Student: What is the target, and where does the binder sit?

Tutor: It is a helix-turn-helix transcriptional regulator from Streptomyces, possibly just one domain. The site is a largely nonpolar helical surface with an adjoining loop, met by the minibinder's strands.

Student: Here are the sequences.

Target: MPDEDLRAVTATAFGTGPGSDALVARYFLRMAGEAAGFDDAAGRQVAATALDLLALLIAERRGRLAPASPESARTTLVRVQDHIMRRLSDPDLCPAGIAAAHFMSVRSLHKLFQAEGLTVGGWIRLQRLERSRRDLLRPDAQSGGVAAVARRWGFVSPSHFSRSFRAAYGMTPSQWQFDATPDARSATLAG

Starting binder: MKIIKITFDKKEKLLRFKLKYDNGSIRELVFLVYINKNGNPVYFVGLDPKSIKKYREKPKKEQ

The predicted pose of the binder on its target:
């Protein structure tokens, strides 16, 4: 159980609900009365099962039970993509952090993207290239240069940025900035 | 994750599980468990005694 989930439910009593909530509470009550009798190998296995049930009860209260269907998986992918778009400039954005924020394994995160023919890393890089393409046309960025825009969006290598940009858009970042800047060419209104 | 020790602290009336994770780290879960005024078992769970012992039901005084 993640520590974040435990901290979120520490103020909440368990056992007052129906069915499995009440059953798990009676189970922990029995263990409290007979703890020494549960401190052997079989008793610890039984206690481990009770912790697994508690983890499910916590997940239910937090609304974090895994998706049961492909429609739920597509909804989860959209939520994850939306999270990535909001955090795109964050240099610490990484698959492990994204997976943790959405309460899934890194493997499950990769499978969500793979189902749509995508990779997590490739999708993030493409979105960062789109934002870089836009920023290259801002007046501030034109004074600050291509390298400053690349670094802002987490590109460490200028040559790697330029190659990736050209592969995506058919021209270098400098060519893109030059071609789209009205003062650098004939005065033309951008559409 | 494995449970390596289960104890009941009679003074604090807390059930404690000592856990060992695959990376070798050791953690403790603490449970405050009691029968409430309606006769139903209830519990609170936390990472340390300070986080949960404040949720003890106090007995009502007869006076």
């Amino acid at each position: 159980m993640p520590d974040e989930d435990l901290r979120a439910v520490t103020a909440t009593a368990f056992g007052t609900g129906p069915g499995s909530d009440a059953l798990v509470a009676r189970y922990f009550l029995r263990m409290a009365g007979e703890a020494a009798g549960f401190d052997d190998a079989a008793g610890r296995q039984v206690a481990a099962t009770a912790l697994d049930l508690l983890a499910l009860l916590i997940a239910e209260r937090r609304g974090r039970l895994a998706p049961a269907s492909p429609e739920s998986a597509r909804t989860t992918l959209v939520r994850v993509q939306d999270h990535i778009m909001r955090r795109l400039s964050d240099p610490d954005l990484c698959p492990a952090g994204i997976a943790a924020a959405h309460f899934m394994s890194v493997r499950s995160l990769h499978k969500l993207f793979q189902a749509e023919g995508l990779t997590v890393g490739g999708w993030i890089r493409l979105q960062r290239l789109e934002r870089s393409r836009r920023d290259l046309l801002r007046p501030d960025a034109q004074s600050g240069g291509v390298a400053a825009v690349a670094r802002r969006w987490g590109f460490v290598s200028p040559s790697h940025f330029s190659r990736s940009f050209r592969a995506a858009y058919g021209m270098t970042p400098s060519q893109w900035q030059f071609d789209a800047t009205p003062d650098a060419r004939s005065a033309t209104l951008a559409g | 994750m494995k449970i390596i020790k289960i104890t009941f602290d009679k003074k604090e009336k807390l059930l404690r599980f000592k856990l060992k994770y695959d990376n070798g780290s050791i953690r403790e879960l603490v449970f405050l468990v009691y029968i409430n005024k309606n006769g139903n078992p209830v519990y609170f769970v936390g990472l340390d005694p300070k986080s949960i012992k404040k949720y003890r039901e106090k007995p009502k005084k007869e006076q």

Tutor: All structures and binding effects here are computed, not measured. Each design alters the binder and is compared with the reference, the best so far.

Student: What does Phe17Leu do? In the second strand, Phe17 touches target Phe28, Met31, Ala47 and Leu51.

Tutor: Predicted affinity rises, making this the reference. Leucine keeps only Leu51. The smaller side chain may fit more comfortably, though the contacts don't explain the gain.

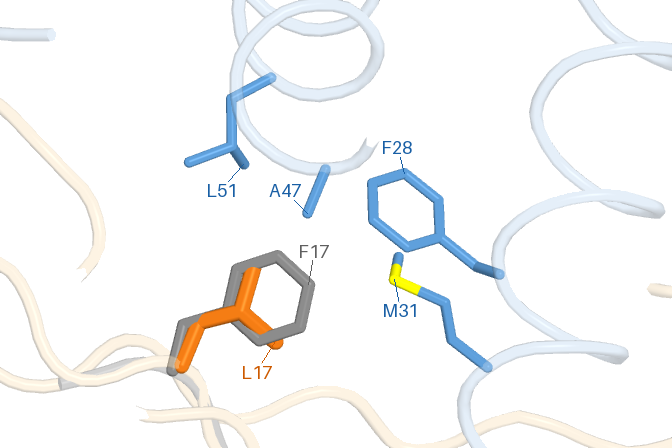
Phe17Leu beside target Phe28, Met31, Ala47 and Leu51, with the old side chain gray, the new orange and target residues blue. Dashes in these pictures mark polar contacts in a single prediction; the text goes by what most predictions agree on, which may be fewer bonds.

Student: And Tyr55Glu? That helix tyrosine rests on target Ala11.

Tutor: A large predicted loss. Glutamate still reaches Ala11, but binder Lys5 loses its salt bridge to target Asp39. A charge may suit this spot poorly.

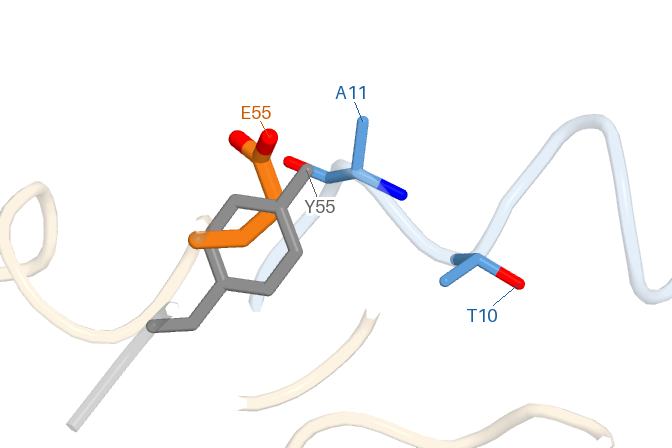
Tyr55Glu with target Thr10 and Ala11.

Student: Ile3, in the first strand, lies against target Arg44, Ala47, Ala48 and Leu51. What about Ile3Val?

Tutor: Predicted affinity is essentially unchanged, so Ile3 stays. The shorter valine gives up Leu51, suggesting that contact matters little.

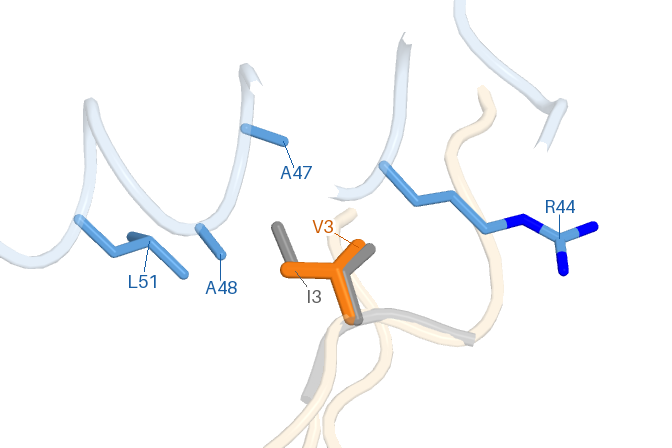
Ile3Val with target Arg44, Ala47, Ala48 and Leu51.

Student: Suppose it comes as Ile3Val + Thr7Ser + Arg27Glu + Leu47Phe? Thr7 grazes target Ala35, Arg27 pairs with target Asp3, and Leu47 touches target Asp3, Leu6 and Arg7.

Tutor: This is a far poorer predicted binder, with no reliable placement. Glutamate might repel Asp3, or phenylalanine crowd its neighbours, but neither is isolated.

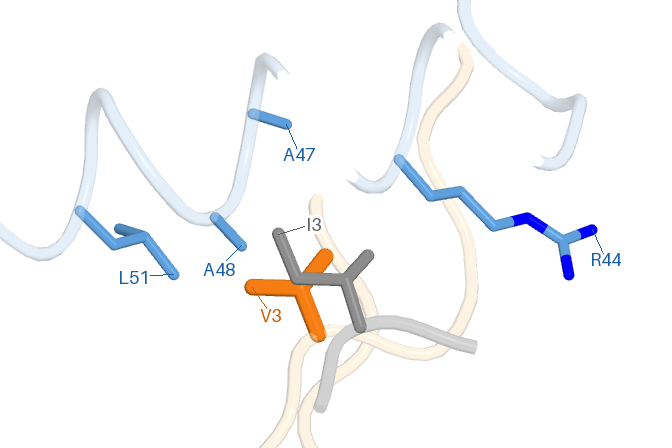
Ile3Val laid onto the earlier pose, with target Arg44, Ala47, Ala48 and Leu51.

Student: Leu29, in the third strand, touches target Leu51. How does Leu29Trp fare?

Tutor: Predicted affinity falls sharply, and the binder's position becomes uncertain. Tryptophan is probably too bulky here.

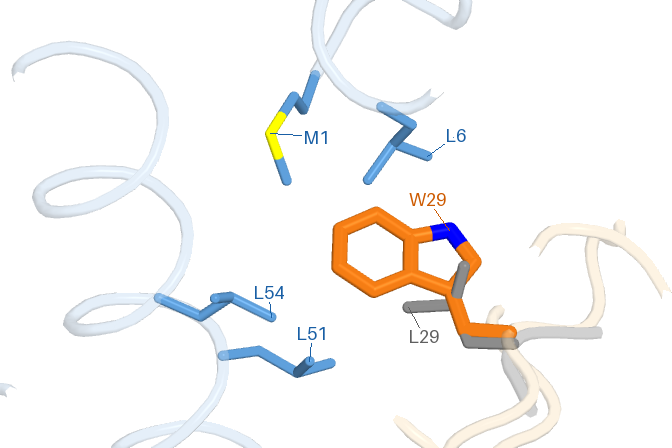
Leu29Trp with target Met1, Leu6, Leu51 and Leu54.

Student: What about Phe44Met? This fourth-strand ring covers target loop residues Ala11, Thr12 and Ala13.

Tutor: The predicted effect is strongly negative. Methionine keeps those partners, but binder Val45 loses its backbone hydrogen bond to target Thr10. A rigid ring may steady the loop better than a flexible chain.

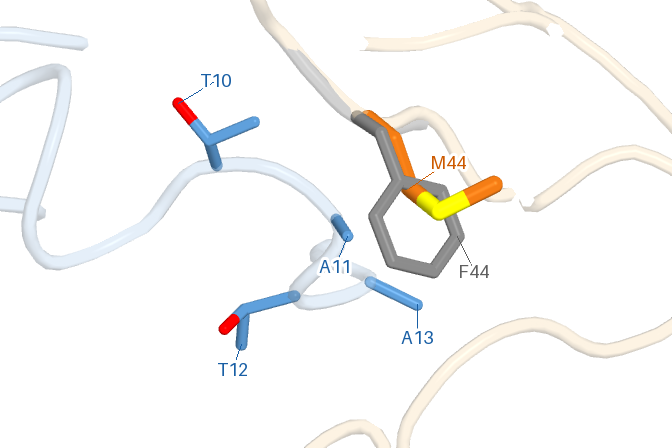
Phe44Met with target Thr10, Ala11, Thr12 and Ala13.

Student: And Ile3Glu, replacing the isoleucine against target Arg44, Ala47, Ala48 and Leu51?

Tutor: A predicted gain, and the new reference. Glutamate makes no lasting contact, while binder Ile4 now leans on target Arg44. Perhaps a polar residue facing water lets the strand settle differently.

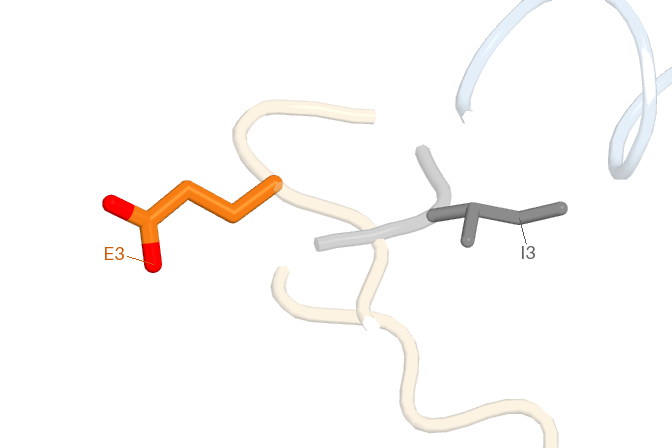
Ile3Glu, with no target residue near enough to draw.

Student: Tyr43 touches target Phe14, Val24, Ala25, Phe28 and Leu54, and shares a backbone hydrogen bond with Phe14. What does Tyr43Val do?

Tutor: Predicted affinity falls. The backbone bond survives, but Val24 and Leu54 are lost and the binder shifts. Valine seems too short for this nonpolar pocket.

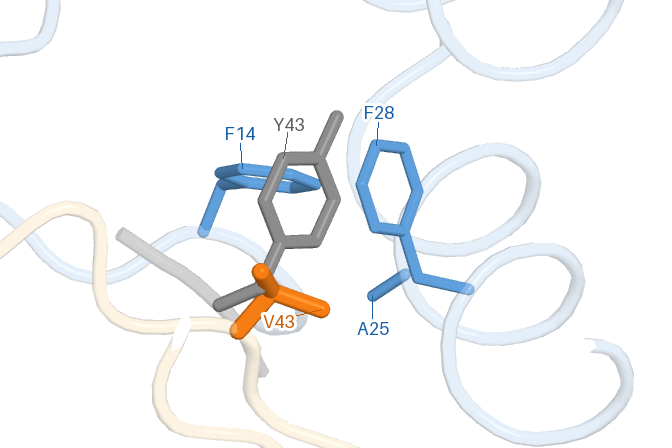
Tyr43Val with target Phe14, Ala25 and Phe28.

Student: Arg56, in the helix, has no stable target contact. How about Arg56Leu?

Tutor: A large predicted loss. Leucine makes none either, yet binder Val45's hydrogen bond to target Thr10 disappears. The effect may be indirect, through the binder's fold.

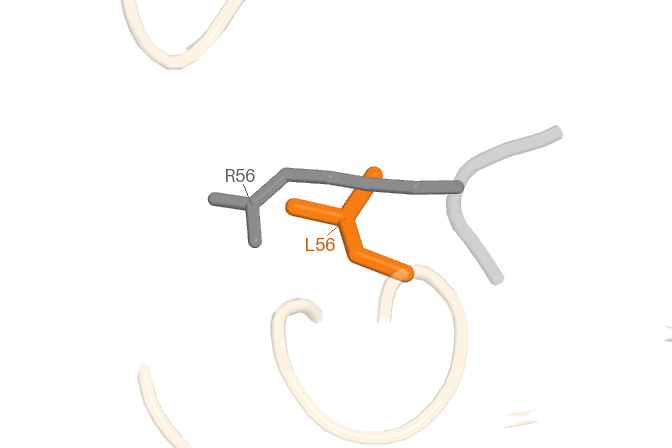
Arg56Leu, with no target residue near enough to draw.

Student: What of Phe8Tyr + Tyr55Ile + Lys58His + Pro59Ala? Phe8 touches target Ala32, Tyr55 touches target Thr10 and Ala11, and the others have no regular partner.

Tutor: This is a better predicted binder and becomes the reference. Tyr8 keeps Ala32, Ile55 brushes Thr10, His58 reaches Ala11, and Ala59 stays clear. Removing proline could help the helix, but no single swap can take the credit.

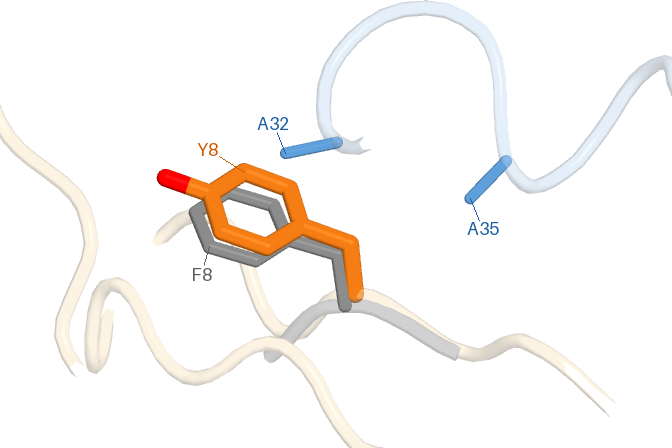
Phe8Tyr with target Ala32 and Ala35.

Student: How does Tyr43Val fare on this reference, where tyrosine fills the same pocket?

Tutor: Predicted affinity falls steeply. Target Val24 and Leu54 are lost again, and binder Val45 leaves target Leu6 and Leu54. The ring apparently supports neighbouring packing too.

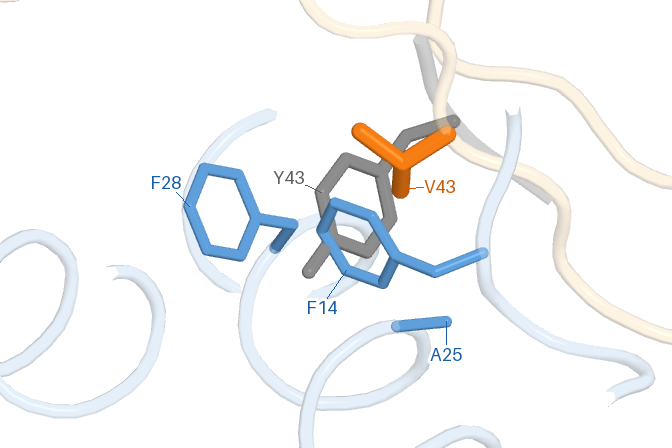
Tyr43Val with target Phe14, Ala25 and Phe28.

Student: And Lys2Glu? Lys2 only skims target Arg44.

Tutor: The predicted effect is neutral, so Lys2 stays. Glutamate also just skims Arg44, probably too loosely for charge to matter.

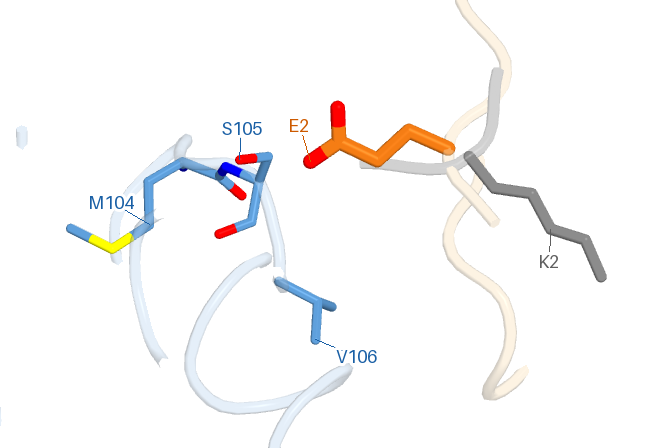
Lys2Glu with target Met104, Ser105 and Val106.

Student: Consider Glu3Arg + Leu19Val + Tyr43Phe + Lys54Leu. Glu3 grazes target Arg44, Leu19 touches target Leu51, Tyr43 fills its pocket, and Lys54 grazes target Ala11.

Tutor: A predicted loss. Phe43 keeps the ring's partners and adds target Leu57, and Leu54 on the binder brushes target Thr10, but Arg3 and Val19 lack stable contacts. Losing Leu51 may contribute, though the swaps can't be separated.

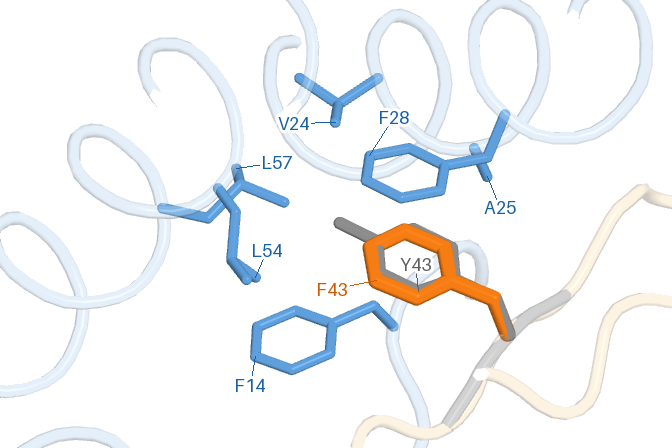
Tyr43Phe with target Phe14, Val24, Ala25, Phe28, Leu54 and Leu57.

Student: What does Glu3Gln do to that glancing contact with target Arg44?

Tutor: Predicted affinity holds level, and Glu3 stays. Glutamine has no lasting contact, so the negative charge seems unnecessary.

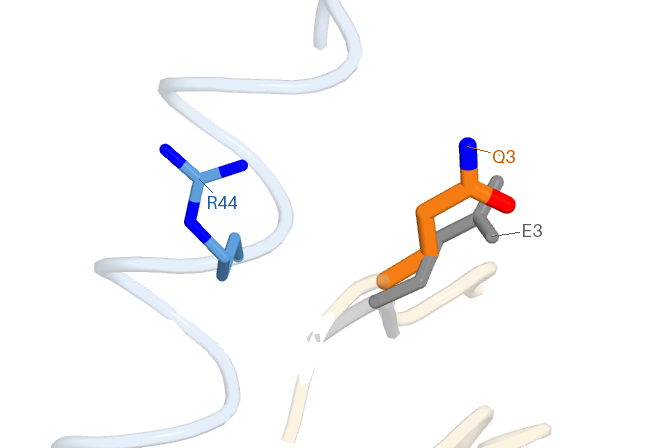
Glu3Gln with target Arg44.

Student: How about Tyr8Met + Pro41Lys + Val45Ala + Leu47Pro? On the target, Tyr8 touches Ala32; Pro41 touches Ala25, Arg26 and Leu29; Val45 touches Leu6 and Leu54; and Leu47 touches Asp3, Leu6 and Arg7.

Tutor: The predicted effect is strongly negative. The binder shifts, and Met8 keeps Ala32, but Lys41 and Ala45 merely graze the target's loop and Pro47 disengages. Shedding so much nonpolar packing together is the likely cause.

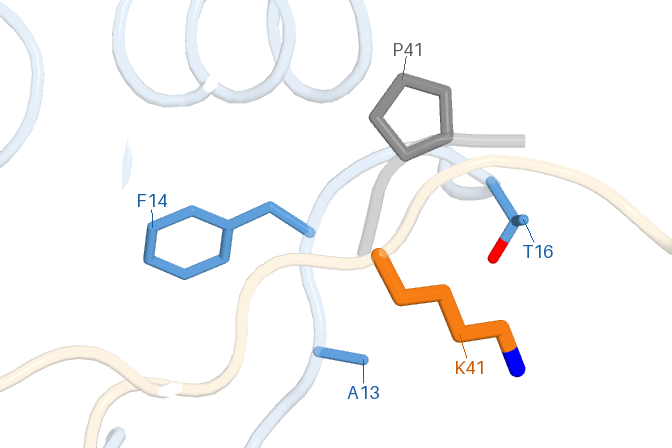
Pro41Lys with target Ala13, Phe14 and Thr16.

Student: And Arg27Lys + Ile35Val + Val45Leu + Glu62Arg? Their target partners are Asp3 for Arg27, Leu29 for Ile35, Leu6 and Leu54 for Val45, and Ala13 for Glu62.

Tutor: It is a poorer predicted binder. Lys27 keeps the salt bridge and Val35 keeps Leu29, but Arg62 loses Ala13. Leu45 gains a backbone bond to target Ala11, while both it and Tyr43 lose target Leu54. That disturbed packing may matter, though no swap is isolated.

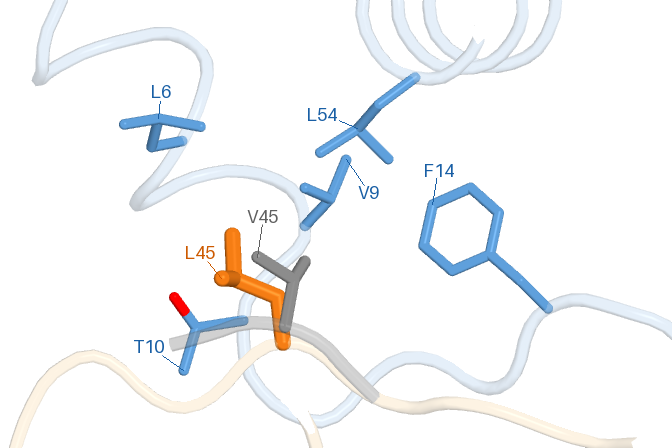
Val45Leu with target Leu6, Val9, Thr10, Phe14 and Leu54.

Student: What about Val33Glu + Pro41Phe + Leu47Val + Glu62Leu? Val33 touches target Leu29, and the others have the partners just described.

Tutor: Predicted affinity falls a long way. Glu33 only brushes target Leu29 and Ala32, Phe41 keeps just Leu29, Val47 just Leu6, and Leu62 loses Ala13. Charge beside a nonpolar patch and thinner packing could both contribute.

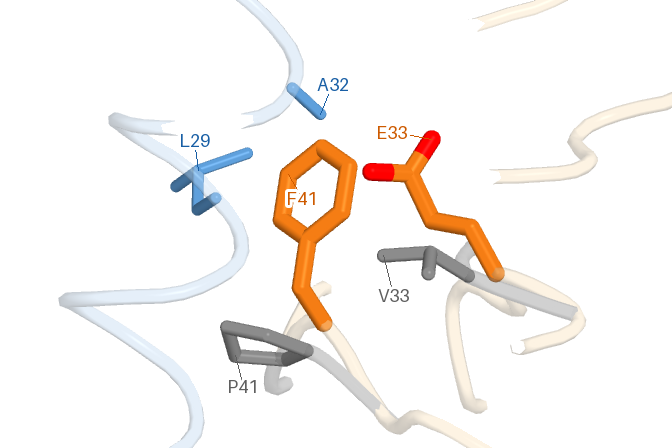
Pro41Phe and Val33Glu with target Leu29 and Ala32.

Student: And Glu3Val, replacing the glutamate that grazes target Arg44?

Tutor: A large predicted loss. Valine settles on target Ala47 and Ala48, while binder Ile4 loses both of those and Arg44. Valine matched isoleucine earlier, so either may compete with Ile4 for this patch, which glutamate and glutamine leave free.

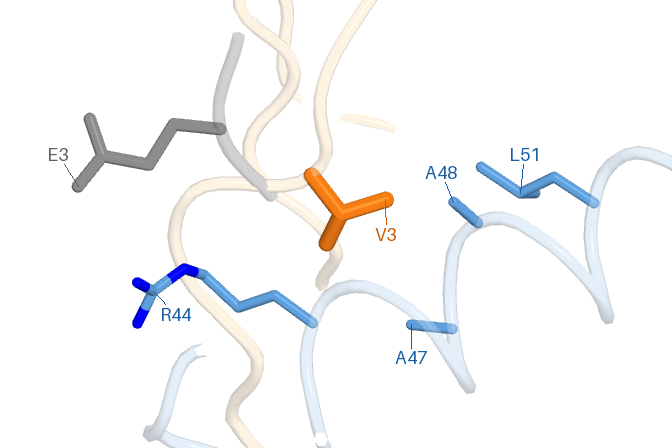
Glu3Val with target Arg44, Ala47, Ala48 and Leu51.

Student: Which design is best overall?

Tutor: The one carrying Ile3Glu + Phe8Tyr + Phe17Leu + Tyr55Ile + Lys58His + Pro59Ala. It is a far better predicted binder than the start, with a confidently modelled interface.

Final binder: MKEIKITYDKKEKLLRLKLKYDNGSIRELVFLVYINKNGNPVYFVGLDPKSIKKIREHAKKEQ

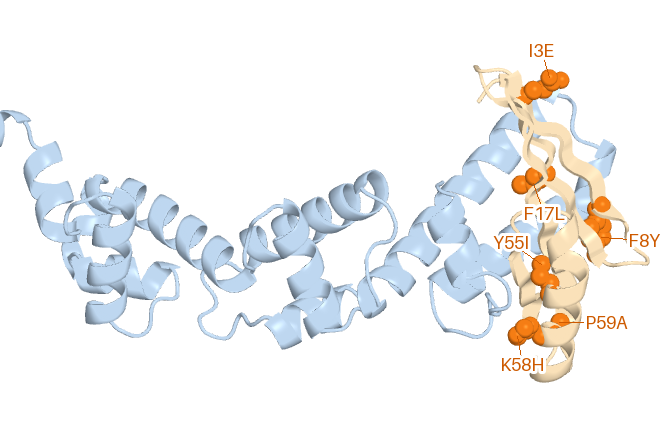
The final complex, with the target pale blue, the binder pale orange and changed side chains as orange spheres.

Student: So what does this target want?

Tutor: The predictions favor a broad, closely fitted nonpolar face. That means aromatic rings at binder position 43, in the pocket by target Phe14 and Phe28, and at 44, over the loop. Binder Ile4, Ile6, Leu17 and Leu19 cover the surface around target Ala47 and Leu51, while Tyr8, Leu15, Phe31, Val33, Ile35 and Pro41 cover the neighbouring helix. Binder Val45 and Leu47 meet target Leu6, and binder Arg27 pairs with target Asp3. Many of these were changed only in groups or not at all, so their individual importance is uncertain.

Within the binder, the predictions also favor glutamate or glutamine at 3 and leucine over phenylalanine at 17. They argue against valine at 3 or 43, tryptophan at 29, methionine at 44, glutamate at 55, and leucine in place of Arg56, even though that arginine has no stable target contact.